# Fitting a minibinder to MglA, side chain by side chain

The starting design is a 68-residue minibinder that lays its second and third helices across the ABC transporter domain of MglA, the galactose/methyl galactoside import ATP-binding protein of Shigella flexneri. All structures here are computed, and every effect on binding is an estimate that no experiment has checked.

Target: VILEVRNLTSLRQPSIRDVSFDLHKGEILGIAGLVGAKRTDIVETLFGIREKSAGTITLHGKQINNHNANEAINHGFALVTEERRSTGIYAYLDIGFNSLISNIRNYKNKVGLLDNSRMKSDTQWVIDSMRVKTPGHRTQIGSLSGGNQQKVIIGRWLLTQPEILMLDEPTRGIDVGAKFEIYQLIAELAKKGKGIIIISSEMPELLGITDRILVMSNGLVSGIVDTKTTTQNEILRLASLHL

Starting binder: GREEYIETLAKLLKKEAEERGIPLTDEALESIAKEILALYIRAFAVTEVTEEELEEVAEMYFSWRFGN

Predicted structure:
Amino acid sequence: VILEVRNLTSLRQPSIRDVSFDLHKGEILGIAGLVGAKRTDIVETLFGIREKSAGTITLHGKQINNHNANEAINHGFALVTEERRSTGIYAYLDIGFNSLISNIRNYKNKVGLLDNSRMKSDTQWVIDSMRVKTPGHRTQIGSLSGGNQQKVIIGRWLLTQPEILMLDEPTRGIDVGAKFEIYQLIAELAKKGKGIIIISSEMPELLGITDRILVMSNGLVSGIVDTKTTTQNEILRLASLHL
Amino acid sequence: GREEYIETLAKLLKKEAEERGIPLTDEALESIAKEILALYIRAFAVTEVTEEELEEVAEMYFSWRFGN
């Protein structure tokens, strides 16, 4: 167990209440639920952008607090949200800048000058590791397909070297072929030992790529099921439990 | 607010452009500032940005976009 969450409750209601679960190293945990189940609130509370009123977060057996995104990043959490709605209008931002910005302070050398060699290297790492289909790092982010935009965003977060990667609807609005590539990337990251949480509204996605599924209903955990042995009907039953 | 951040960032970008001899219109600088700020806010999940942070991101943009 890499992450233990106990009795997590958000301060501002309606939201999550009394959420408990474990995440194992190299595990993909899905979060399922109907509209209004507050699935996103779990990861926002873990990342410190939604204030908690109760509960504990234990990482590697040590209790931690994430009071803001910066603390969460420093503890090894990454949260990939849907940014792509606005990326199609970016005329001036390229793949490189989009990829590097999360690490801006790490690109200064000992005398305070920006290290262009490392910036180029890290950008190329994102392109190669995420298999971004692009003519080069100077390509405008808005000109890429939705799938390739998503790969850049995931790669940006990976440059912070997270141990806990939380993905909120990572394939929404992406065509079927590109979804498969993103699924492969998620599986590869889990194989490298990352703990992964994925929120999805698509049942085939949850059943196809996760190890376990945490089902939410009305801000409460209805159950945690083994993906291999559960059924769509059982997940839907749990998703309706607290309505 | 957000518009004040955009104005500050556009001025910082203009300073960087002038120091580097890069001819950009005020309209382009404002558009660049809007895009950078939108990305920065989402990438760091913040609602407030310091002037020092704006200076850092302006320098980074020009170093990356127009550097070697």

On helix 2, the binder's E35 meets the target's Y90–L93 loop, while L39 rests on the target's F97 and I101. Helix 3 adds V57, M60 and W64 around F97, and pairs E53 and E56 with the target's R105. Each mutant is compared with the working design, the best one so far.

## The rim and the F97 patch

Does the binder attach better with R42Y and E59L together? No, it is predicted to attach far less well, with no reliable pose. R42 packs against the target's E83 and hydrogen-bonds to S86, while the binder's E59 touches the target's L114. Both edits remove a charge, and neither can be blamed alone.

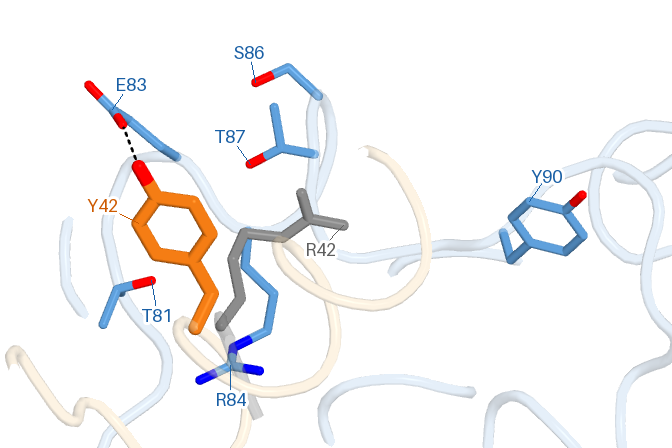
R42Y near the target's E83 and S86, with the old side chain gray, the new one orange and target residues blue. Here and below, any dashes link polar atoms that lie close in one sampled model; the discussion ignores those that don't recur across predictions.

Could E35Q give a tighter hold? No, the modeled hold is looser. Glutamate hydrogen-bonds to the target's backbone at A91, Y92 and L93. Glutamine loses the L93 bond and the packing on A91, and the binder's E56 loses its salt bridge to the target's R105.

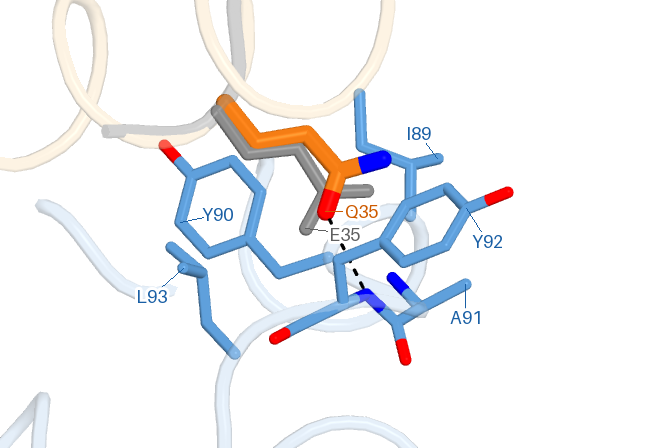
E35Q beside the target's I89–L93 stretch.

Would you keep I36M or drop it? Drop it, as predicted binding suffers badly. Isoleucine sits against the target's F97, but with methionine no convincing complex emerges. The longer chain may not fit the space.

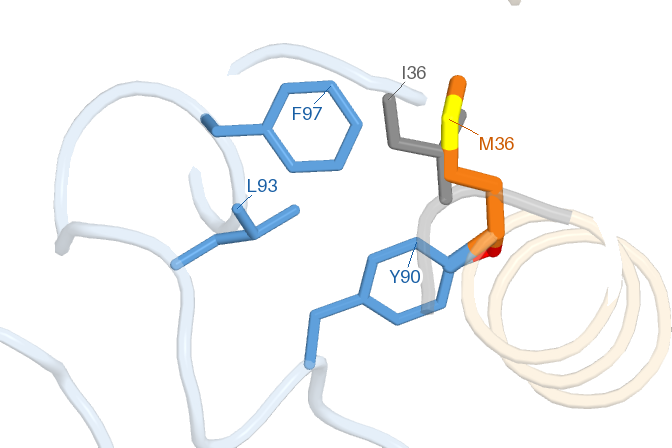
I36M with the target's Y90, L93 and F97.

Does the M60L mutant bind less well than the working design? No, it is predicted to bind better, and becomes the working design. Leucine keeps methionine's contacts with the target's F97, L100, I101 and I104, but not Y107. The binder's V57 loses some packing and E53 its salt bridge, so the gain may come from a less flexible side chain that suits this hydrophobic patch.

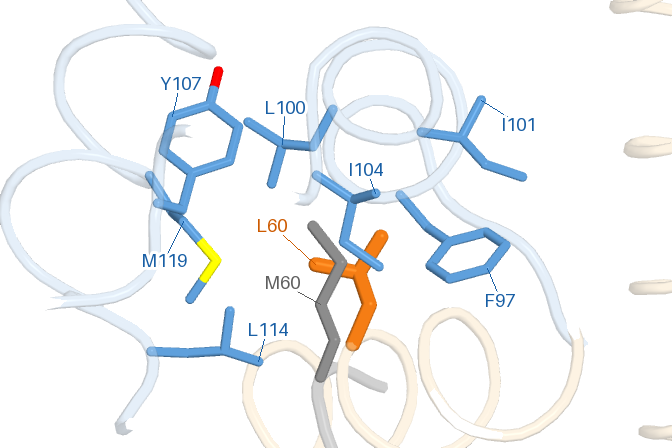
M60L among the target's F97, L100, I101, I104 and Y107.

## Along helix 3

Would E53L be a step backward? Yes, a large one in the prediction, leaving no dependable pose. The glutamate now only grazes the target's N70 and R105, so direct contacts hardly explain it. An acid may simply suit that polar, positive neighborhood better than leucine.

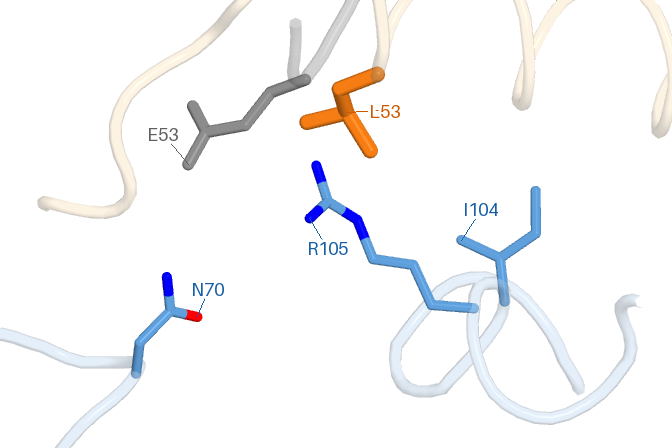
E53L near the target's N70 and R105.

Is pairing E59R with L60I a good idea or a bad one? A bad one: expected affinity drops sharply, and the binder finds no settled position. Arginine puts a positive charge where E59 forms a salt bridge with the target's K108. Isoleucine branches closer to the backbone than leucine and may sit differently on the target's F97. Either could be responsible.

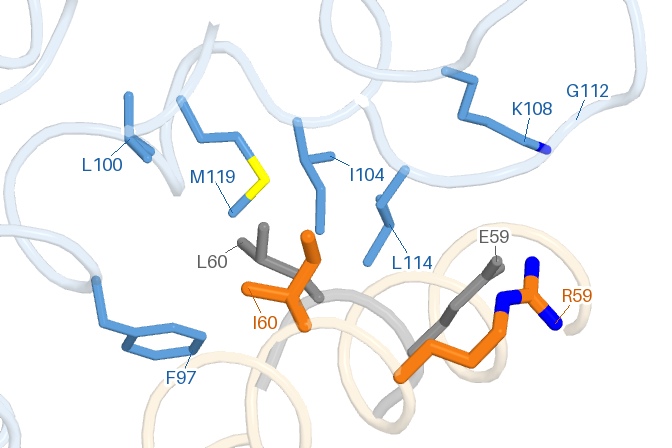
L60I and E59R with the target's F97, I104, K108 and L114.

## The face of helix 2

With L60 in place, does E35Q make the binder attach better? No, it is predicted to attach much less well. Glutamate bonds to the target's A91 and Y92 backbone here, while the mutant has no trustworthy pose to compare. Why the penalty is larger this time is unclear.

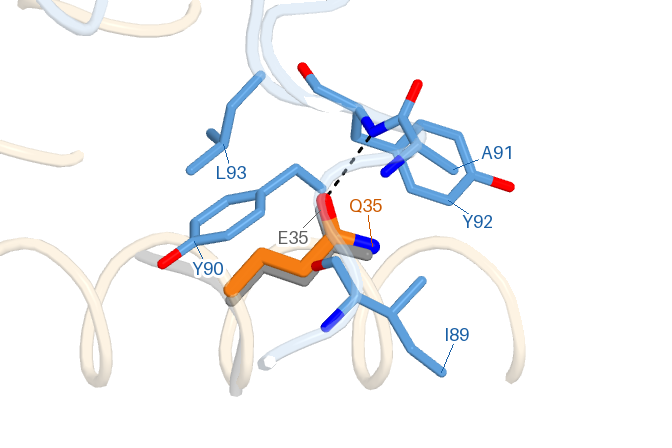
E35Q next to the target's Y90, A91, Y92 and L93.

Could I36V and A38G together tighten the hold? Yes, the computed hold is tighter, and both edits carry forward. Valine still packs on the target's F97, and glycine gives up alanine's faint touch on Y90. The binder's V57 regains the target's F97 and I104, and its N68 bonds to the backbone of the target's L114. Smaller side chains may let the helices settle closer, though neither edit is tested alone.

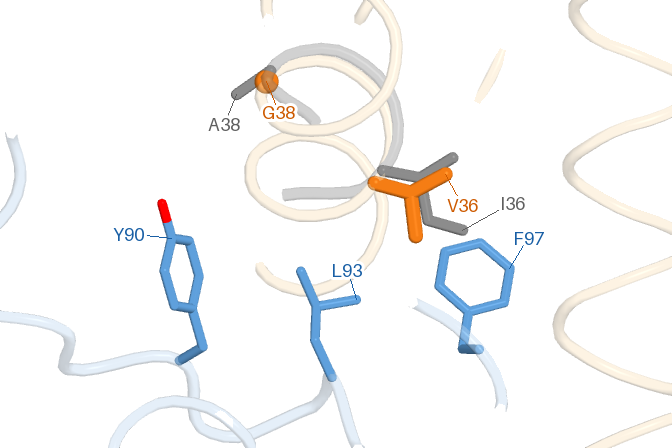
I36V and A38G with the target's Y90, L93 and F97.

## Around I101 and I104

Would you keep E59Q with L60V, or drop the pair? Drop it, since modeled binding suffers. Glutamine loses the salt bridge to the target's K108. Valine reaches only I104, where leucine also covers F97 and L100, and the binder's V57 loses packing too. A thinner hydrophobic contact is a plausible cause, but the edits are not separated.

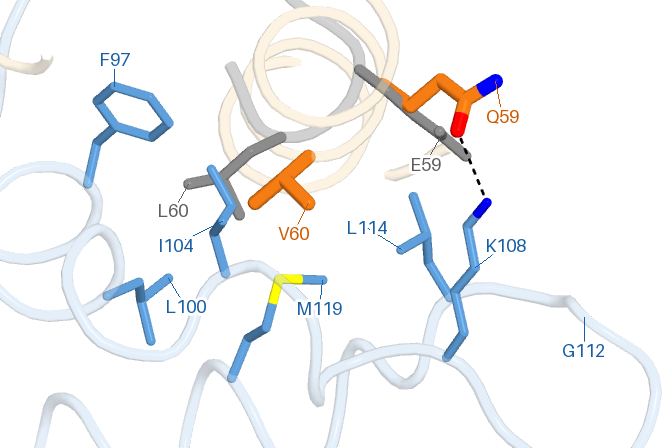
L60V and E59Q near the target's F97, L100, I104 and K108.

Does the A43V mutant bind less well than the working design? No, it is expected to bind better, and the edit stays. Alanine only brushes the target, whereas valine packs against its I101, S102, R156 and W157. Filling that space apparently outweighs small losses, including the binder's R42 backbone bond to the target's T81.

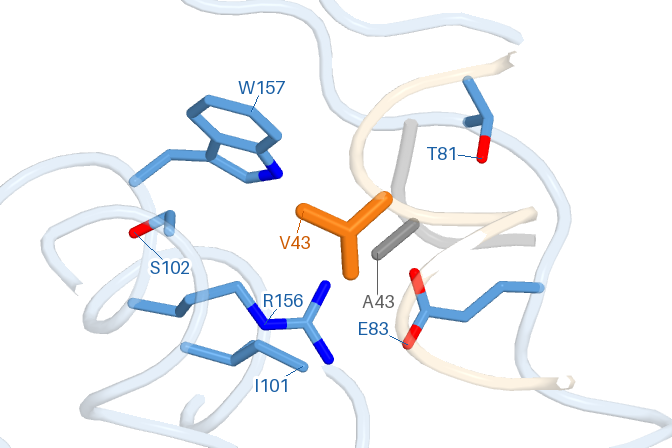
A43V among the target's I101, S102, R156 and W157.

Would L60E be a step backward? Yes, predicted binding worsens greatly, with no credible pose. Leucine lies on the target's F97 and I104, where a carboxylate would probably give up its water without finding a charged partner.

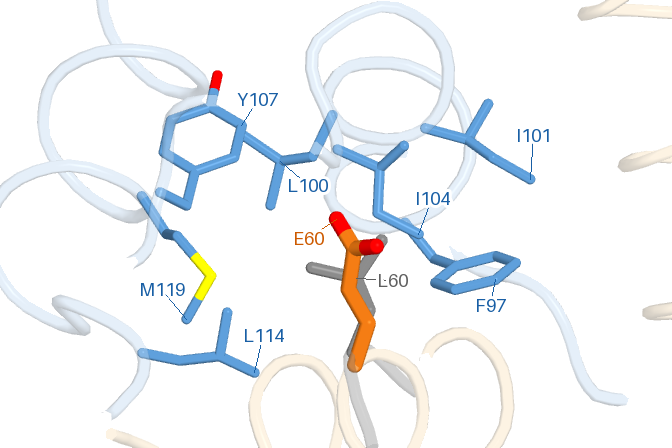
L60E laid onto the earlier design's pose, near the target's F97, L100 and I104.

## Between Y92 and F97

Is I32L a good idea or a bad one for binding? Neither, as the estimate holds steady and the working design is unchanged. Both side chains pack on the target's Y92, which seems to accept either shape.

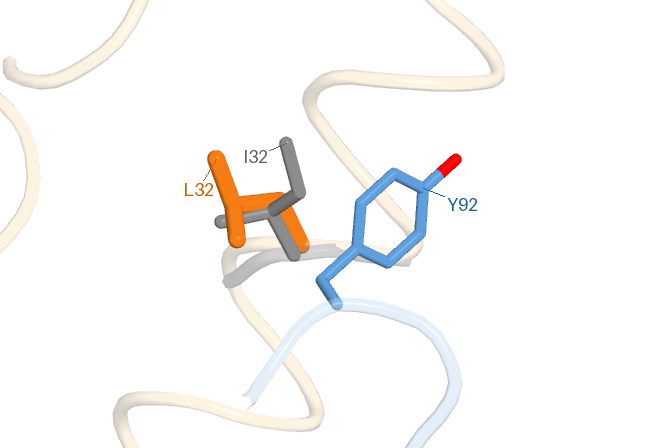
I32L against the target's Y92.

Does the binder attach better after L60Y? No, it is modeled to attach far less well. Tyrosine touches more of the target than leucine, including L114 and M119, and hydrogen-bonds to the F97 and I101 backbone. But the binder's V57 leaves the target's F97 and I104, and E59 loses its salt bridge. The ring may be wedging its neighbors away.

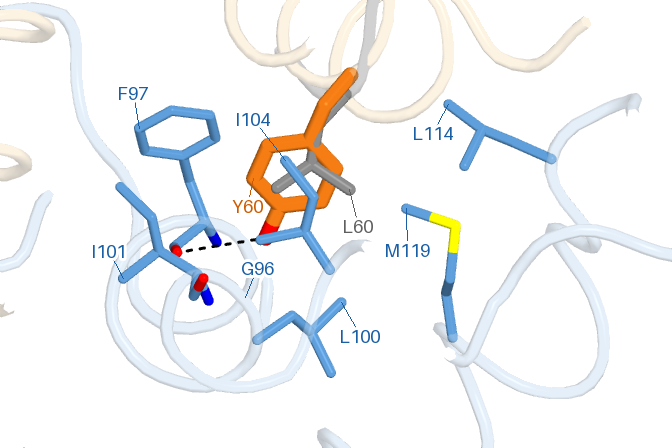
L60Y among the target's F97, I101, I104, L114 and M119.

Could R65Y give a tighter hold? No, the predicted hold stays similar, so R65 remains. Arginine just skims the target's R138, while tyrosine bonds to D94 and packs on F97. Losses elsewhere may cancel this, including the bond from the binder's Y61 to the target's Y92 backbone.

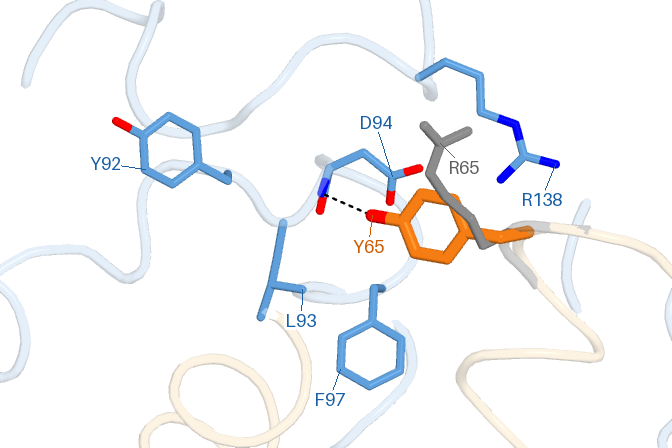
R65Y with the target's D94, F97 and R138.

## The Y92 loop and the K108 edge

Now that V36, G38 and V43 are present, would you keep E35Q or drop it? Either way, as computed binding hardly shifts, and E35 stays. Glutamine keeps the backbone bond to the target's Y92 but loses the one to A91, and the binder's S31 and I32 slip off Y92. The contacts don't explain this tolerance, but the same edit evidently fares differently in different backgrounds.

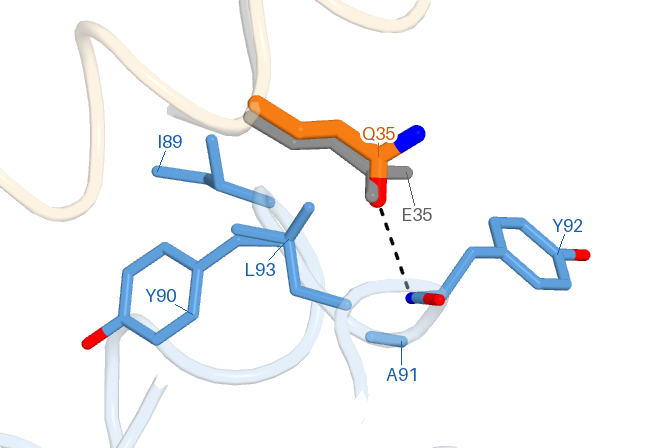
E35Q alongside the target's A91, Y92 and L93.

Does the E35V mutant bind less well than the working design? Yes, less well in the prediction. Valine packs on the target's I89 and L93, but its side chain cannot hydrogen-bond to the loop, and the binder's S31 and I32 again leave the target's Y92. The loop seems to prefer a longer, polar partner.

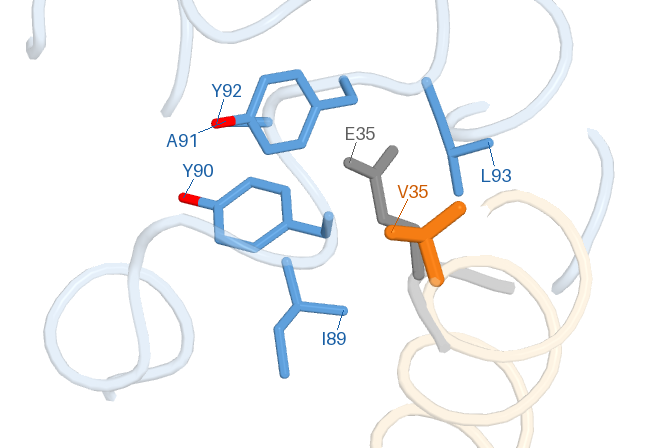
E35V beside the target's I89, Y92 and L93.

Would E59A be a step backward? No, by the estimate it is more like standing still, and E59 is retained. Alanine loses the salt bridge to the target's K108 and barely reaches L114. That bridge therefore looks dispensable, which hints that position 60 contributes to the earlier losses with paired edits at 59 and 60.

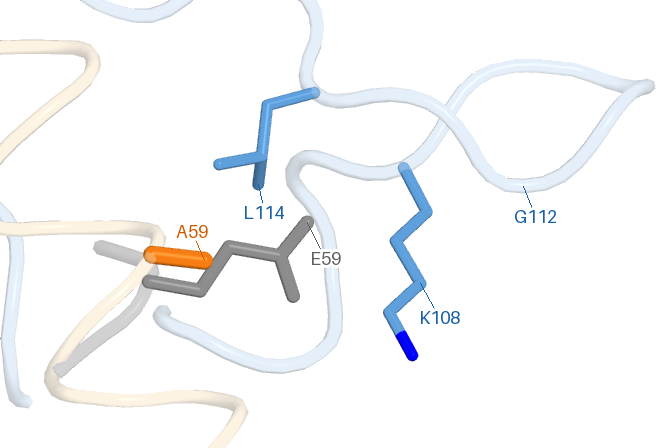
E59A near the target's K108 and L114.

## The whole interface

The best design carries I36V, A38G, A43V and M60L. It is predicted to bind far better than the start, with a confidently modeled interface.

Final binder: GREEYIETLAKLLKKEAEERGIPLTDEALESIAKEVLGLYIRVFAVTEVTEEELEEVAELYFSWRFGN

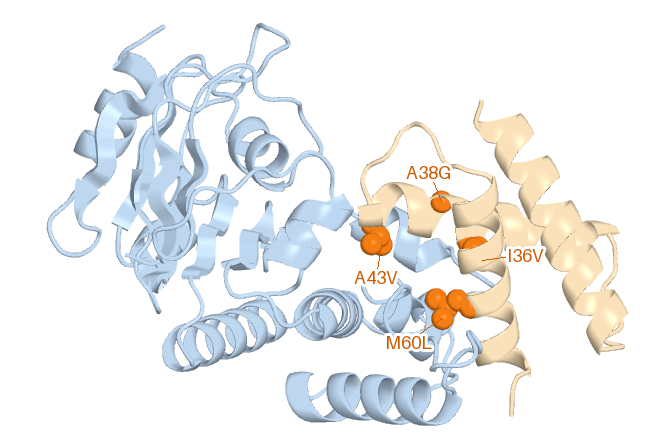
The final complex, with the target pale blue, the binder pale orange and side chains that differ from the start as orange spheres.

The predictions favor closely fitted hydrophobic side chains over the target's F97, I101 and I104. On the binder, that means leucine at 60, valine at 43 and a compact residue at 36, where valine is tested only with G38. The binder's L39, F44, V57 and W64 also carry the interface, though they are never varied.

Around that core, the models prefer glutamate at binder position 35 for the target's loop backbone, and at 53 near the target's R105. Binder positions 32, 59 and 65 tolerate the single edits tried. The changes to avoid are a charge or a large ring at 60, methionine at 36, and the hydrophobic replacements of E35 and E53. Extra contacts alone do not make a better design here, especially when they cost the packing next door.